# A nanobody against the helical face of an ArsR regulator

The surface covered by this nanobody lay mainly along two helical stretches of an ArsR family transcriptional regulator from Actinomycetota. It mixed leucines, alanines and a valine with a glutamine and acidic side chains. Every structure and every change in binding described here was predicted by computation, and none was measured.

Target sequence: MTMTENGGDAAGQGLSAAACLFRAFGDPSRLTILQHLALGEHRVVDLTAHLGLAQSTVSKHLACLRDCGLVESRSEGRSSLFRLTHPAALLDVLAAAERVLVLTGDAVTLCPTTGAGTTPTSATPHDATEETPR

Starting nanobody: QVQLVESGGGLVQPGGSLRLSCAASGRSVFYYVDNWVRQPPGKGLEWVSGIDSIEGSTTYADSVEGRFTIIRDNDKKMVYLQMTSLKTEDTAVYYCARTSSPGGTILYEGQGTQVTVSS

The predicted pose of the binder on its target:
């Protein structure tokens, strides 16, 4: 029997949603932002100071994270303060990812399909001249 | 993998001082908190102090605030607990533990070091 039932079932939709979530994590600048927000609320200007990135770049990443439901903002005067929506759950996911990275060693970064050498926005382990988003 | 190893426990008189050490081997990329927790004789675990991995912000249980200081040395990959004004109530096995967040999931825990405060 070779047929699989694939039409709109909850398991297929759940895996698609999980893949979307992991794509939101798939940027070193967004991961850095998420880690700094573990310390508490930050304005965009605070994050640019920590990251050394242009304010427009940080704002774009924050908009992405907010649209994904991972961060939220509130007004403070003319500025917005950003925070993690679900800090304990999010930090647990990052900790679990760390354990996987420990177990897989260099294999993840050297992967010919998804590794560091395959993304134009990531620094490679042996190419210090490549421009990276900060 | 991360491995945590405690040392520096011993017997000390009330009012005395001790410094506990926690040697961390391995690498962590993401945010974590290093903690001291203790288990007094016949009791459950009691959180003592924590220090976060990014800014080194410190927190303390009320029972030890002002007497204990948590310190991180990133170059040596060490976390210390400087204990002063020790009381008999501080007698416990002390563990260092790495958690995912303040009050979060325990990721790694050491074997413990005994502190006994007795005259």
């Amino acid at each position: 029997m070779t047929m699989t039932e694939n039409g709109g079932d909850a398991a297929g939709q759940g895996l698609s949603a999980a893949a979307c979530l992991f794509r939101a994590f798939g940027d070193p600048s967004r991961l850095t932002i998420l880690q700094h927000l573990a310390l508490g609320e930050h304005r965009v200007v605070d994050l640019t100071a920590h990251l050394g990135l242009a304010q427009s770049t940080v704002s774009k990443h924050l908009a992405c994270l907010r649209d994904c439901g991972l961060v939220e903002s509130r007004s403070e005067g003319r500025s917005s303060l950003f925070r993690l929506t679900h800090p304990a759950a999010l930090l647990d996911v990052l900790a679990a990812a760390e354990r996987v990275l420990v177990l897989t060693g260099d294999a993840v970064t050297l992967c010919p399909t998804t590794g560091a050498g395959t993304t134009p926005t990531s620094a490679t382990p042996h190419d210090a001249t490549e421009e990276t988003p900060r | 993998q991360v491995q945590l190893v405690e040392s520096g426990g011993g017997l000390v008189q009330p009012g005395g001082s001790l410094r506990l050490s926690c040697a961390a081997s391995g690498r962590s990329v993401f945010y974590y908190v290093d903690n001291w927790v203790r288990q007094p004789p016949g009791k459950g675990l009691e959180w003592v102090s924590g220090i976060d991995s990014i800014e080194g912000s410190t927190t303390y249980a009320d029972s030890v605030e002002g007497r204990f200081t948590i310190i991180r040395d990133n170059d040596k990959k060490m976390v210390y607990l400087q204990m002063t004004s020790l009381k008999t109530e501080d007698t416990a096995v002390y563990y260092c533990a790495r958690t995912s967040s303040p009050g979060g999931t325990i990721l790694y825990e050491g074997q413990g070091t005994q502190v006994t405060v007795s005259s």

Residues are numbered sequentially along each chain, without an antibody scheme. At the start, binder F30 bridged the two stretches, touching target L31 and Q35 on one and L94, A97 and E98 on the other. The backbones of binder V29 and F30 hydrogen-bonded to target E98, while binder Y31, I54 and E55 lay around target Q35, A38 and L39. Each round modified the best design so far, called the reference.

## The loops over target Q35 and L39

Round 1 made the binder replacements F30L and Y31P, and computed binding went down sharply. The variant had no reliable docked position. Leucine offered less surface than the bridging ring, and proline removed both a backbone NH and the tyrosine that had rested on target A38 and L91. Either change could have been responsible.

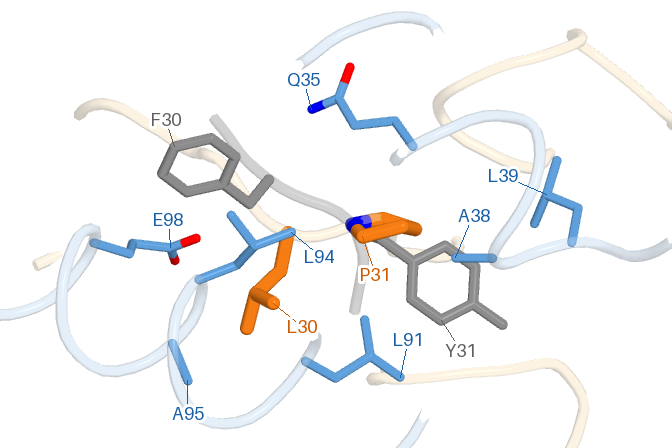
F30L and Y31P near target Q35, L91 and E98, with old side chains in gray, new ones in orange and target residues in blue. In every panel, a dashed line is a polar contact in that particular model; the description keeps to bonds found in a majority of the models.

Round 2 combined Y31L with I54L, and computed binding went up. Binder L31 kept the backbone hydrogen bond to target Q35 but exchanged A38 and L91 for packing against Q35 and L39. Binder L54 additionally reached target H36, to which binder E55 now hydrogen-bonded. A closer fit here apparently outweighed losses elsewhere, including the bond from binder S100 to target D92. Both replacements entered the reference.

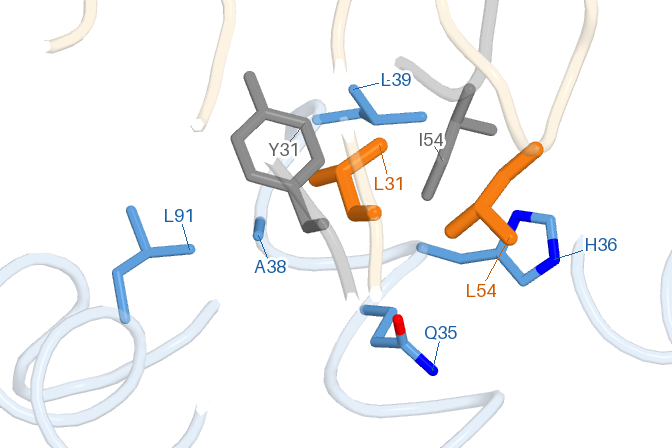
Y31L and I54L beside target Q35, H36, A38, L39 and L91.

With F30W and S100V in round 3, computed binding fell steeply. The tryptophan hydrogen-bonded to the backbone of target L94 but lost A97 and the backbone bond to E98, while the valine settled against target L91. The nanobody shifted, separating its E55 from target H36. The indole may have been too large, although it was not tested alone.

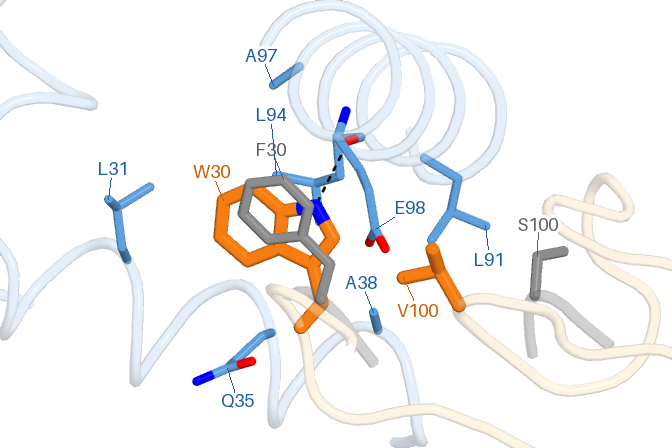
F30W and S100V among target Q35, L91, L94, A97 and E98.

Round 4 tried F30G with L54F, and computed binding again went far down. No dependable complex emerged. Glycine stripped away the ring between the helices and probably loosened the loop, though added bulk at binder position 54 may also have hurt.

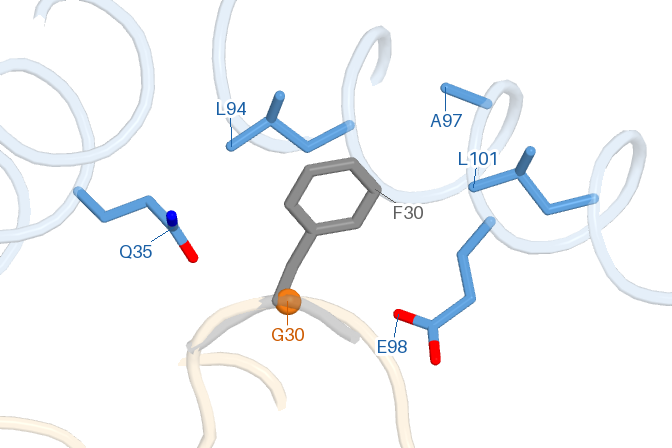
F30G, laid onto the earlier design's pose, with target Q35, L94, A97 and E98.

R27Y and L54T, in round 5, sent computed binding down a long way. Binder residue 27 only grazed target E98 in either form. The visible change was at binder position 54, where leucine had covered target Q35, H36 and L39 and the shorter, more polar threonine reached only H36. That lost packing was the likelier cause.

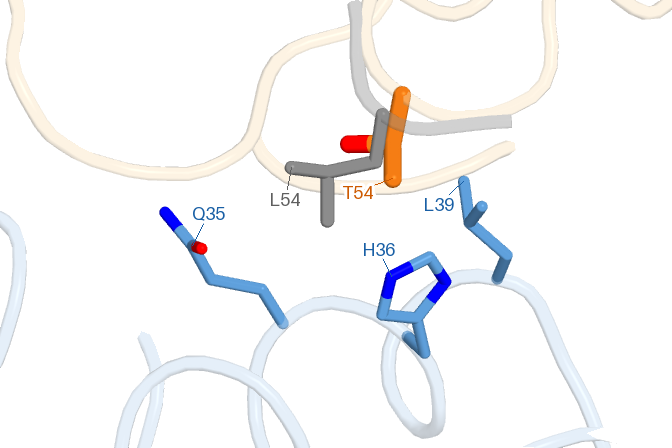
L54T next to target Q35, H36 and L39.

Round 6 paired D52A with L54T, and computed binding dropped heavily. Both original side chains had leaned on target L39, so shortening them together may have uncovered that leucine. The variant could not be placed well enough to check.

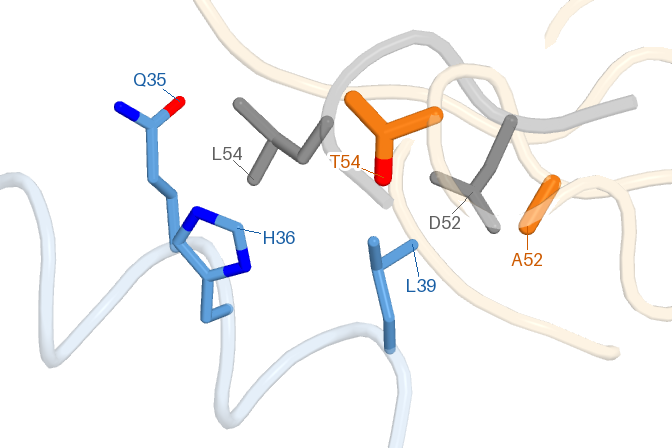
L54T and D52A with target Q35, H36 and L39.

## Around target E98 and across to L39

In round 7, S28Y and F30P took computed binding far below the reference. There was no trustworthy docking. Binder S28 had hardly met the target, whereas F30 had supplied broad packing and a backbone hydrogen bond to target E98. Proline, with neither an aromatic ring nor an amide hydrogen, was the stronger suspect.

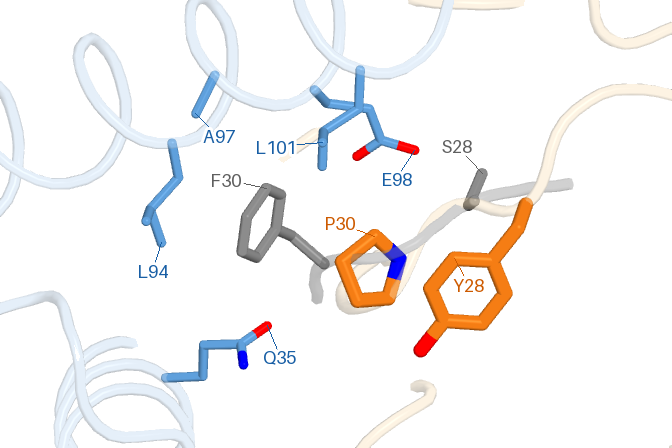
F30P and S28Y, laid onto the earlier design's pose, near target Q35, L94 and E98.

Round 8 introduced V29F and S101G, and computed binding rose. Binder F29 kept the valine's backbone bond to target E98 and its packing against E98 and L101, then extended to V102. Binder F30 also gained target L101, and binder L107 met target A95. Since binder residue 101 only skimmed target L91 before and after, the larger hydrophobic ring was the probable, though unisolated, source of the gain. This design became the reference.

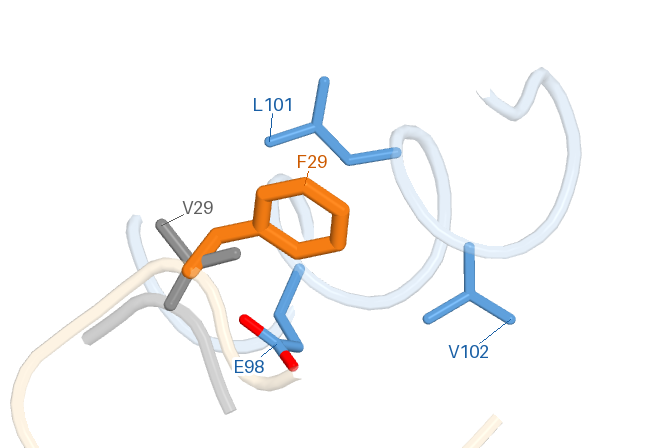
V29F against target E98, L101 and V102.

Round 9 brought S28Y with D52I, and computed binding went down severely. Binder D52 had touched target L39, which might seem to invite a hydrophobic residue, yet no convincing complex formed. The contacts did not explain the loss.

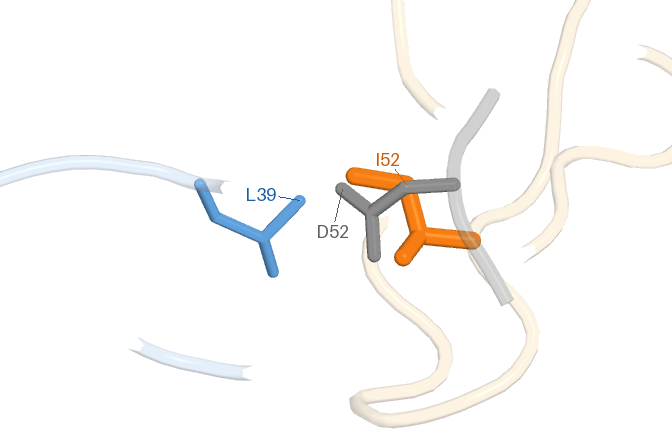
D52I beside target L39.

After L31P and T105S in round 10, computed binding stayed about level. The proline still touched target Q35 but gave up the hydrogen bond to it and the contact with L39. In possible compensation, binder S105 hydrogen-bonded to target D92, and binder S100 to the backbone of target L91. Proline was thus tolerable in this setting, which cast suspicion on F30L in round 1. The reference was unchanged.

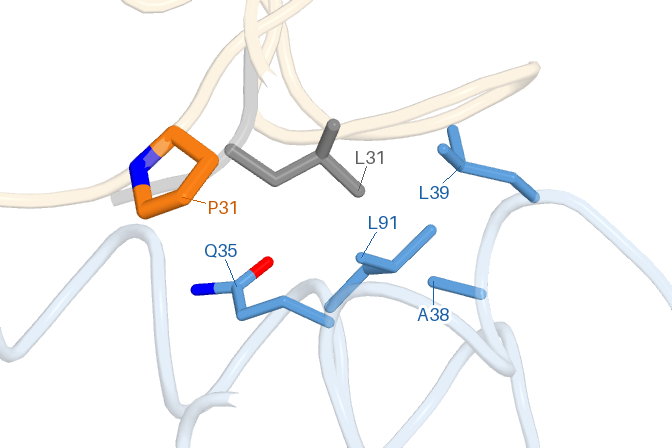
L31P with target Q35, A38, L39 and L91.

Round 11 tested F29L with L31F, and computed binding went down markedly. Binder L29 held target E98 but fell short of L101 and V102. Binder F31 spread over target A38, L39 and L91, while binder E55 lost target H36. Uncovering the hydrophobic patch beyond E98 plausibly accounted for part of the cost.

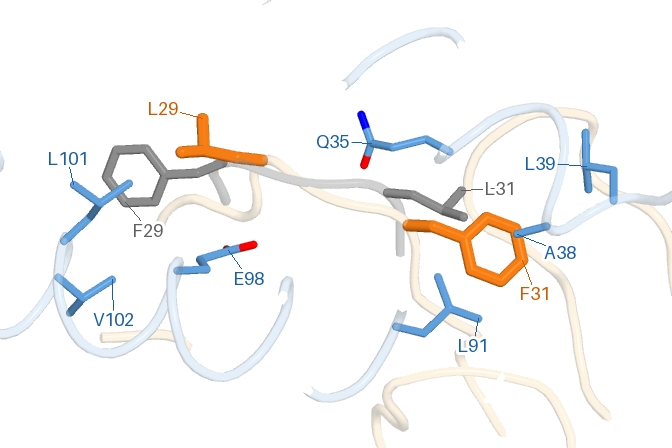
L31F and F29L with target Q35, L39, L91, E98, L101 and V102.

L31T and D52W followed in round 12, with a large fall in computed binding. Threonine preserved the backbone bond to target Q35 but no longer reached L39, and tryptophan lay against target H36 and L39. Binder Q1 also left target V102. The new aromatic contact either failed to repay these losses or was itself a poor fit.

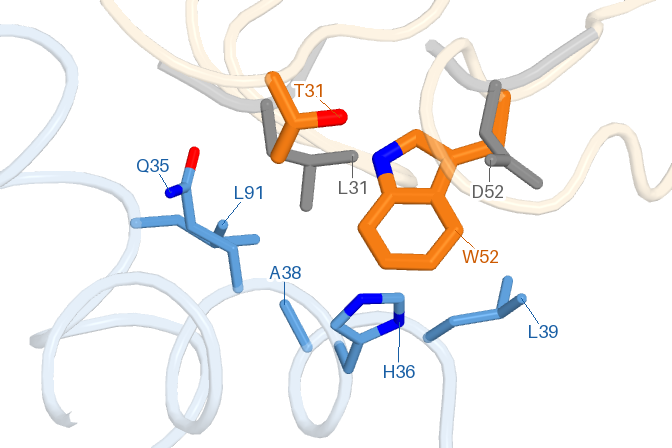
L31T and D52W around target Q35, H36 and L39.

Round 13 made L54I and G101R, and computed binding went down. Isoleucine touched target L39 as well as Q35 and H36, where the reference's leucine now sat, and arginine reached target A88 and L91. However, binder Q1 and L107 came away from target V102 and A95, respectively. The long arginine may have disturbed the seating along that helix.

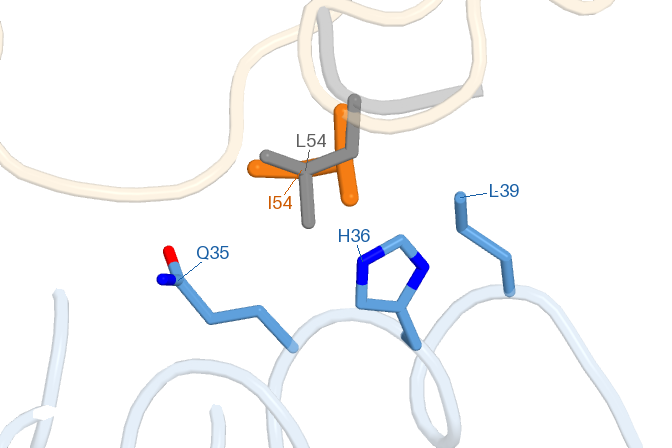
L54I alongside target Q35, H36 and L39.

With F29M and L54Y in round 14, computed binding dropped sharply. Methionine retained target E98 and L101 but missed V102, and tyrosine left target Q35 to hydrogen-bond with H50. The bonds from binder F30 to target E98 and from binder E55 to target H36 both disappeared. New contacts, including a bond from binder Y108 to target E98, seemed to be poor substitutes.

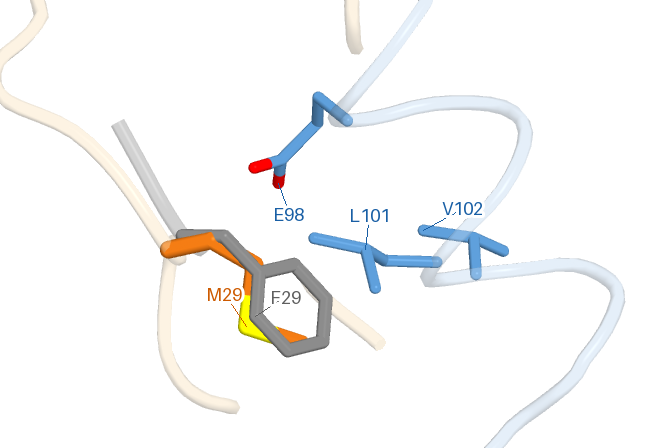
F29M facing target E98, L101 and V102.

Round 15 combined S28R and P102W, and computed binding went down substantially. Arginine formed a salt bridge with target E98, but tryptophan scarcely reached target L39, against which the proline had rested. Binder F30 also lost target A97 and L101. An exposed charge pair, which competes with water, probably could not make up for that packing.

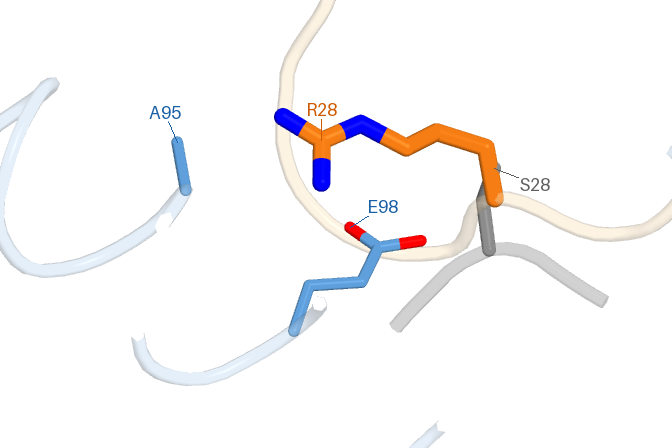
S28R near target A95 and E98.

## From target Q35 toward the histidines

L31F and L54I, in round 16, left computed binding essentially unchanged. Binder F31 kept the backbone bond to target Q35 and added A38, L91 and L94, while binder I54 added target L39. Binder F30 lost target Q35, so the adjacent rings may have competed for space. The reference was retained, and the tolerance of this pair pointed toward F29L and G101R as the liabilities in rounds 11 and 13.

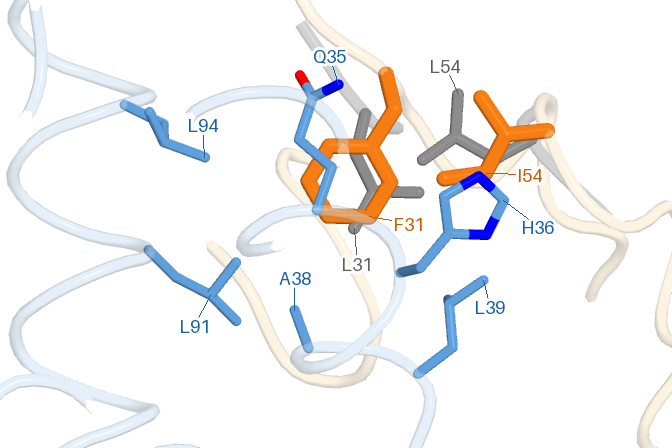
L31F and I54L among target Q35, H36, A38, L39, L91 and L94.

Round 17 tried L54F with I106V, and computed binding declined. Like the earlier tyrosine, phenylalanine abandoned target Q35 and lay against H36 and H50. Binder residue 106, previously without a steady partner, gained a backbone hydrogen bond to target R99. The nanobody moved on the surface, perhaps to accommodate the ring.

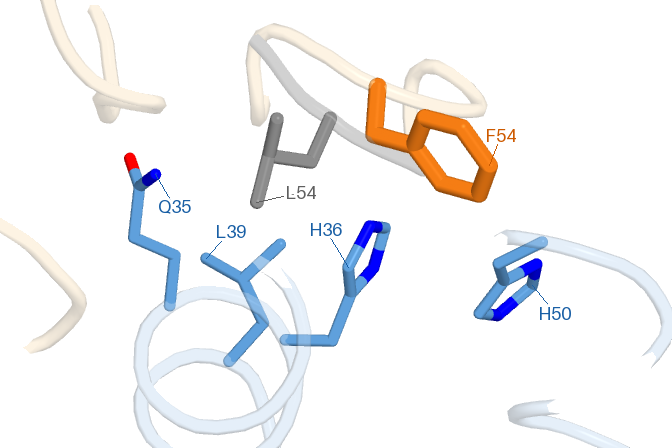
L54F with target Q35, H36, L39 and H50.

In round 18, L54R and E55Q drove computed binding far down. Arginine made only glancing contact with target H36 and L39, and the binder shifted. Binder E55 had hydrogen-bonded to target H36, H42 and H50, whereas glutamine kept only H50. A carboxylate likely suited these histidines better than a neutral amide, although the leucine's packing was lost at the same time.

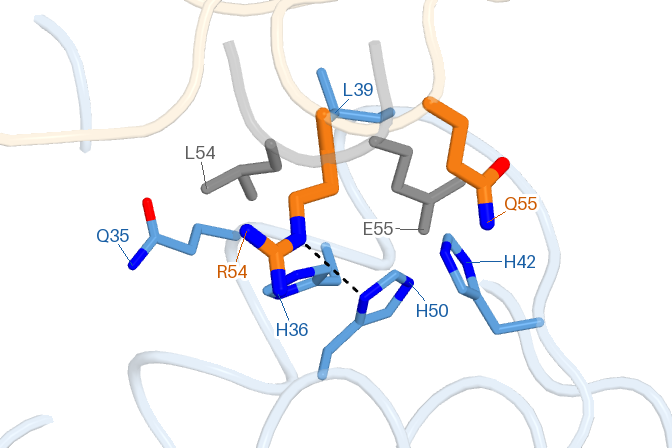
E55Q and L54R near target Q35, H36, L39, H42 and H50.

## The whole interface

The best design overall came from round 8 and carried V29F, Y31L, I54L and S101G. Its computed binding was far above that of the start, and its interface was confidently predicted.

Final nanobody: QVQLVESGGGLVQPGGSLRLSCAASGRSFFLYVDNWVRQPPGKGLEWVSGIDSLEGSTTYADSVEGRFTIIRDNDKKMVYLQMTSLKTEDTAVYYCARTSGPGGTILYEGQGTQVTVSS

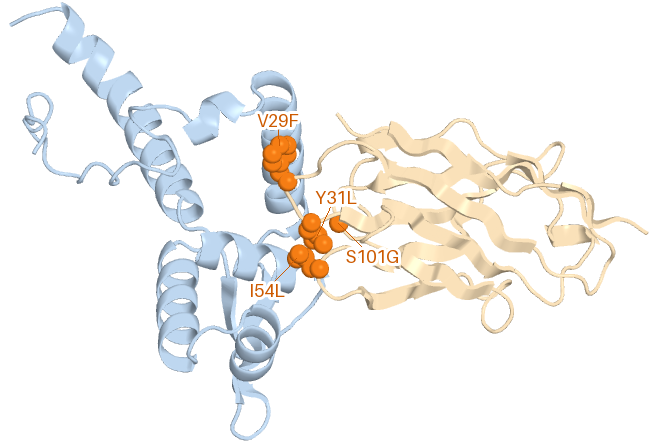
The final complex, with the target in pale blue, the binder in pale orange and side chains that differ from the start as orange spheres.

Because replacements always came in pairs, preferences at single positions remained inferences. The predictions favored phenylalanine at binder positions 29 and 30, one covering target L101 and V102 and the other bridging the helices, with both backbones bonded to target E98. Binder position 31 was more permissive: leucine served against target Q35 and L39, and phenylalanine or proline matched it in particular pairings. At binder position 54 they favored a medium aliphatic side chain, leucine or perhaps isoleucine, beside a glutamate at 55 for the target's histidines. Binder D52 and P102 against target L39, and a salt bridge from binder R27 to target D106, supported this core.

The predictions disfavored designs that replaced binder F30, D52 or E55, shrank F29, enlarged S28, or put an aromatic, charged or small polar residue at position 54. On this surface they generally favored extending the hydrophobic cover while leaving the hydrogen bonds to target E98 and the histidines in place.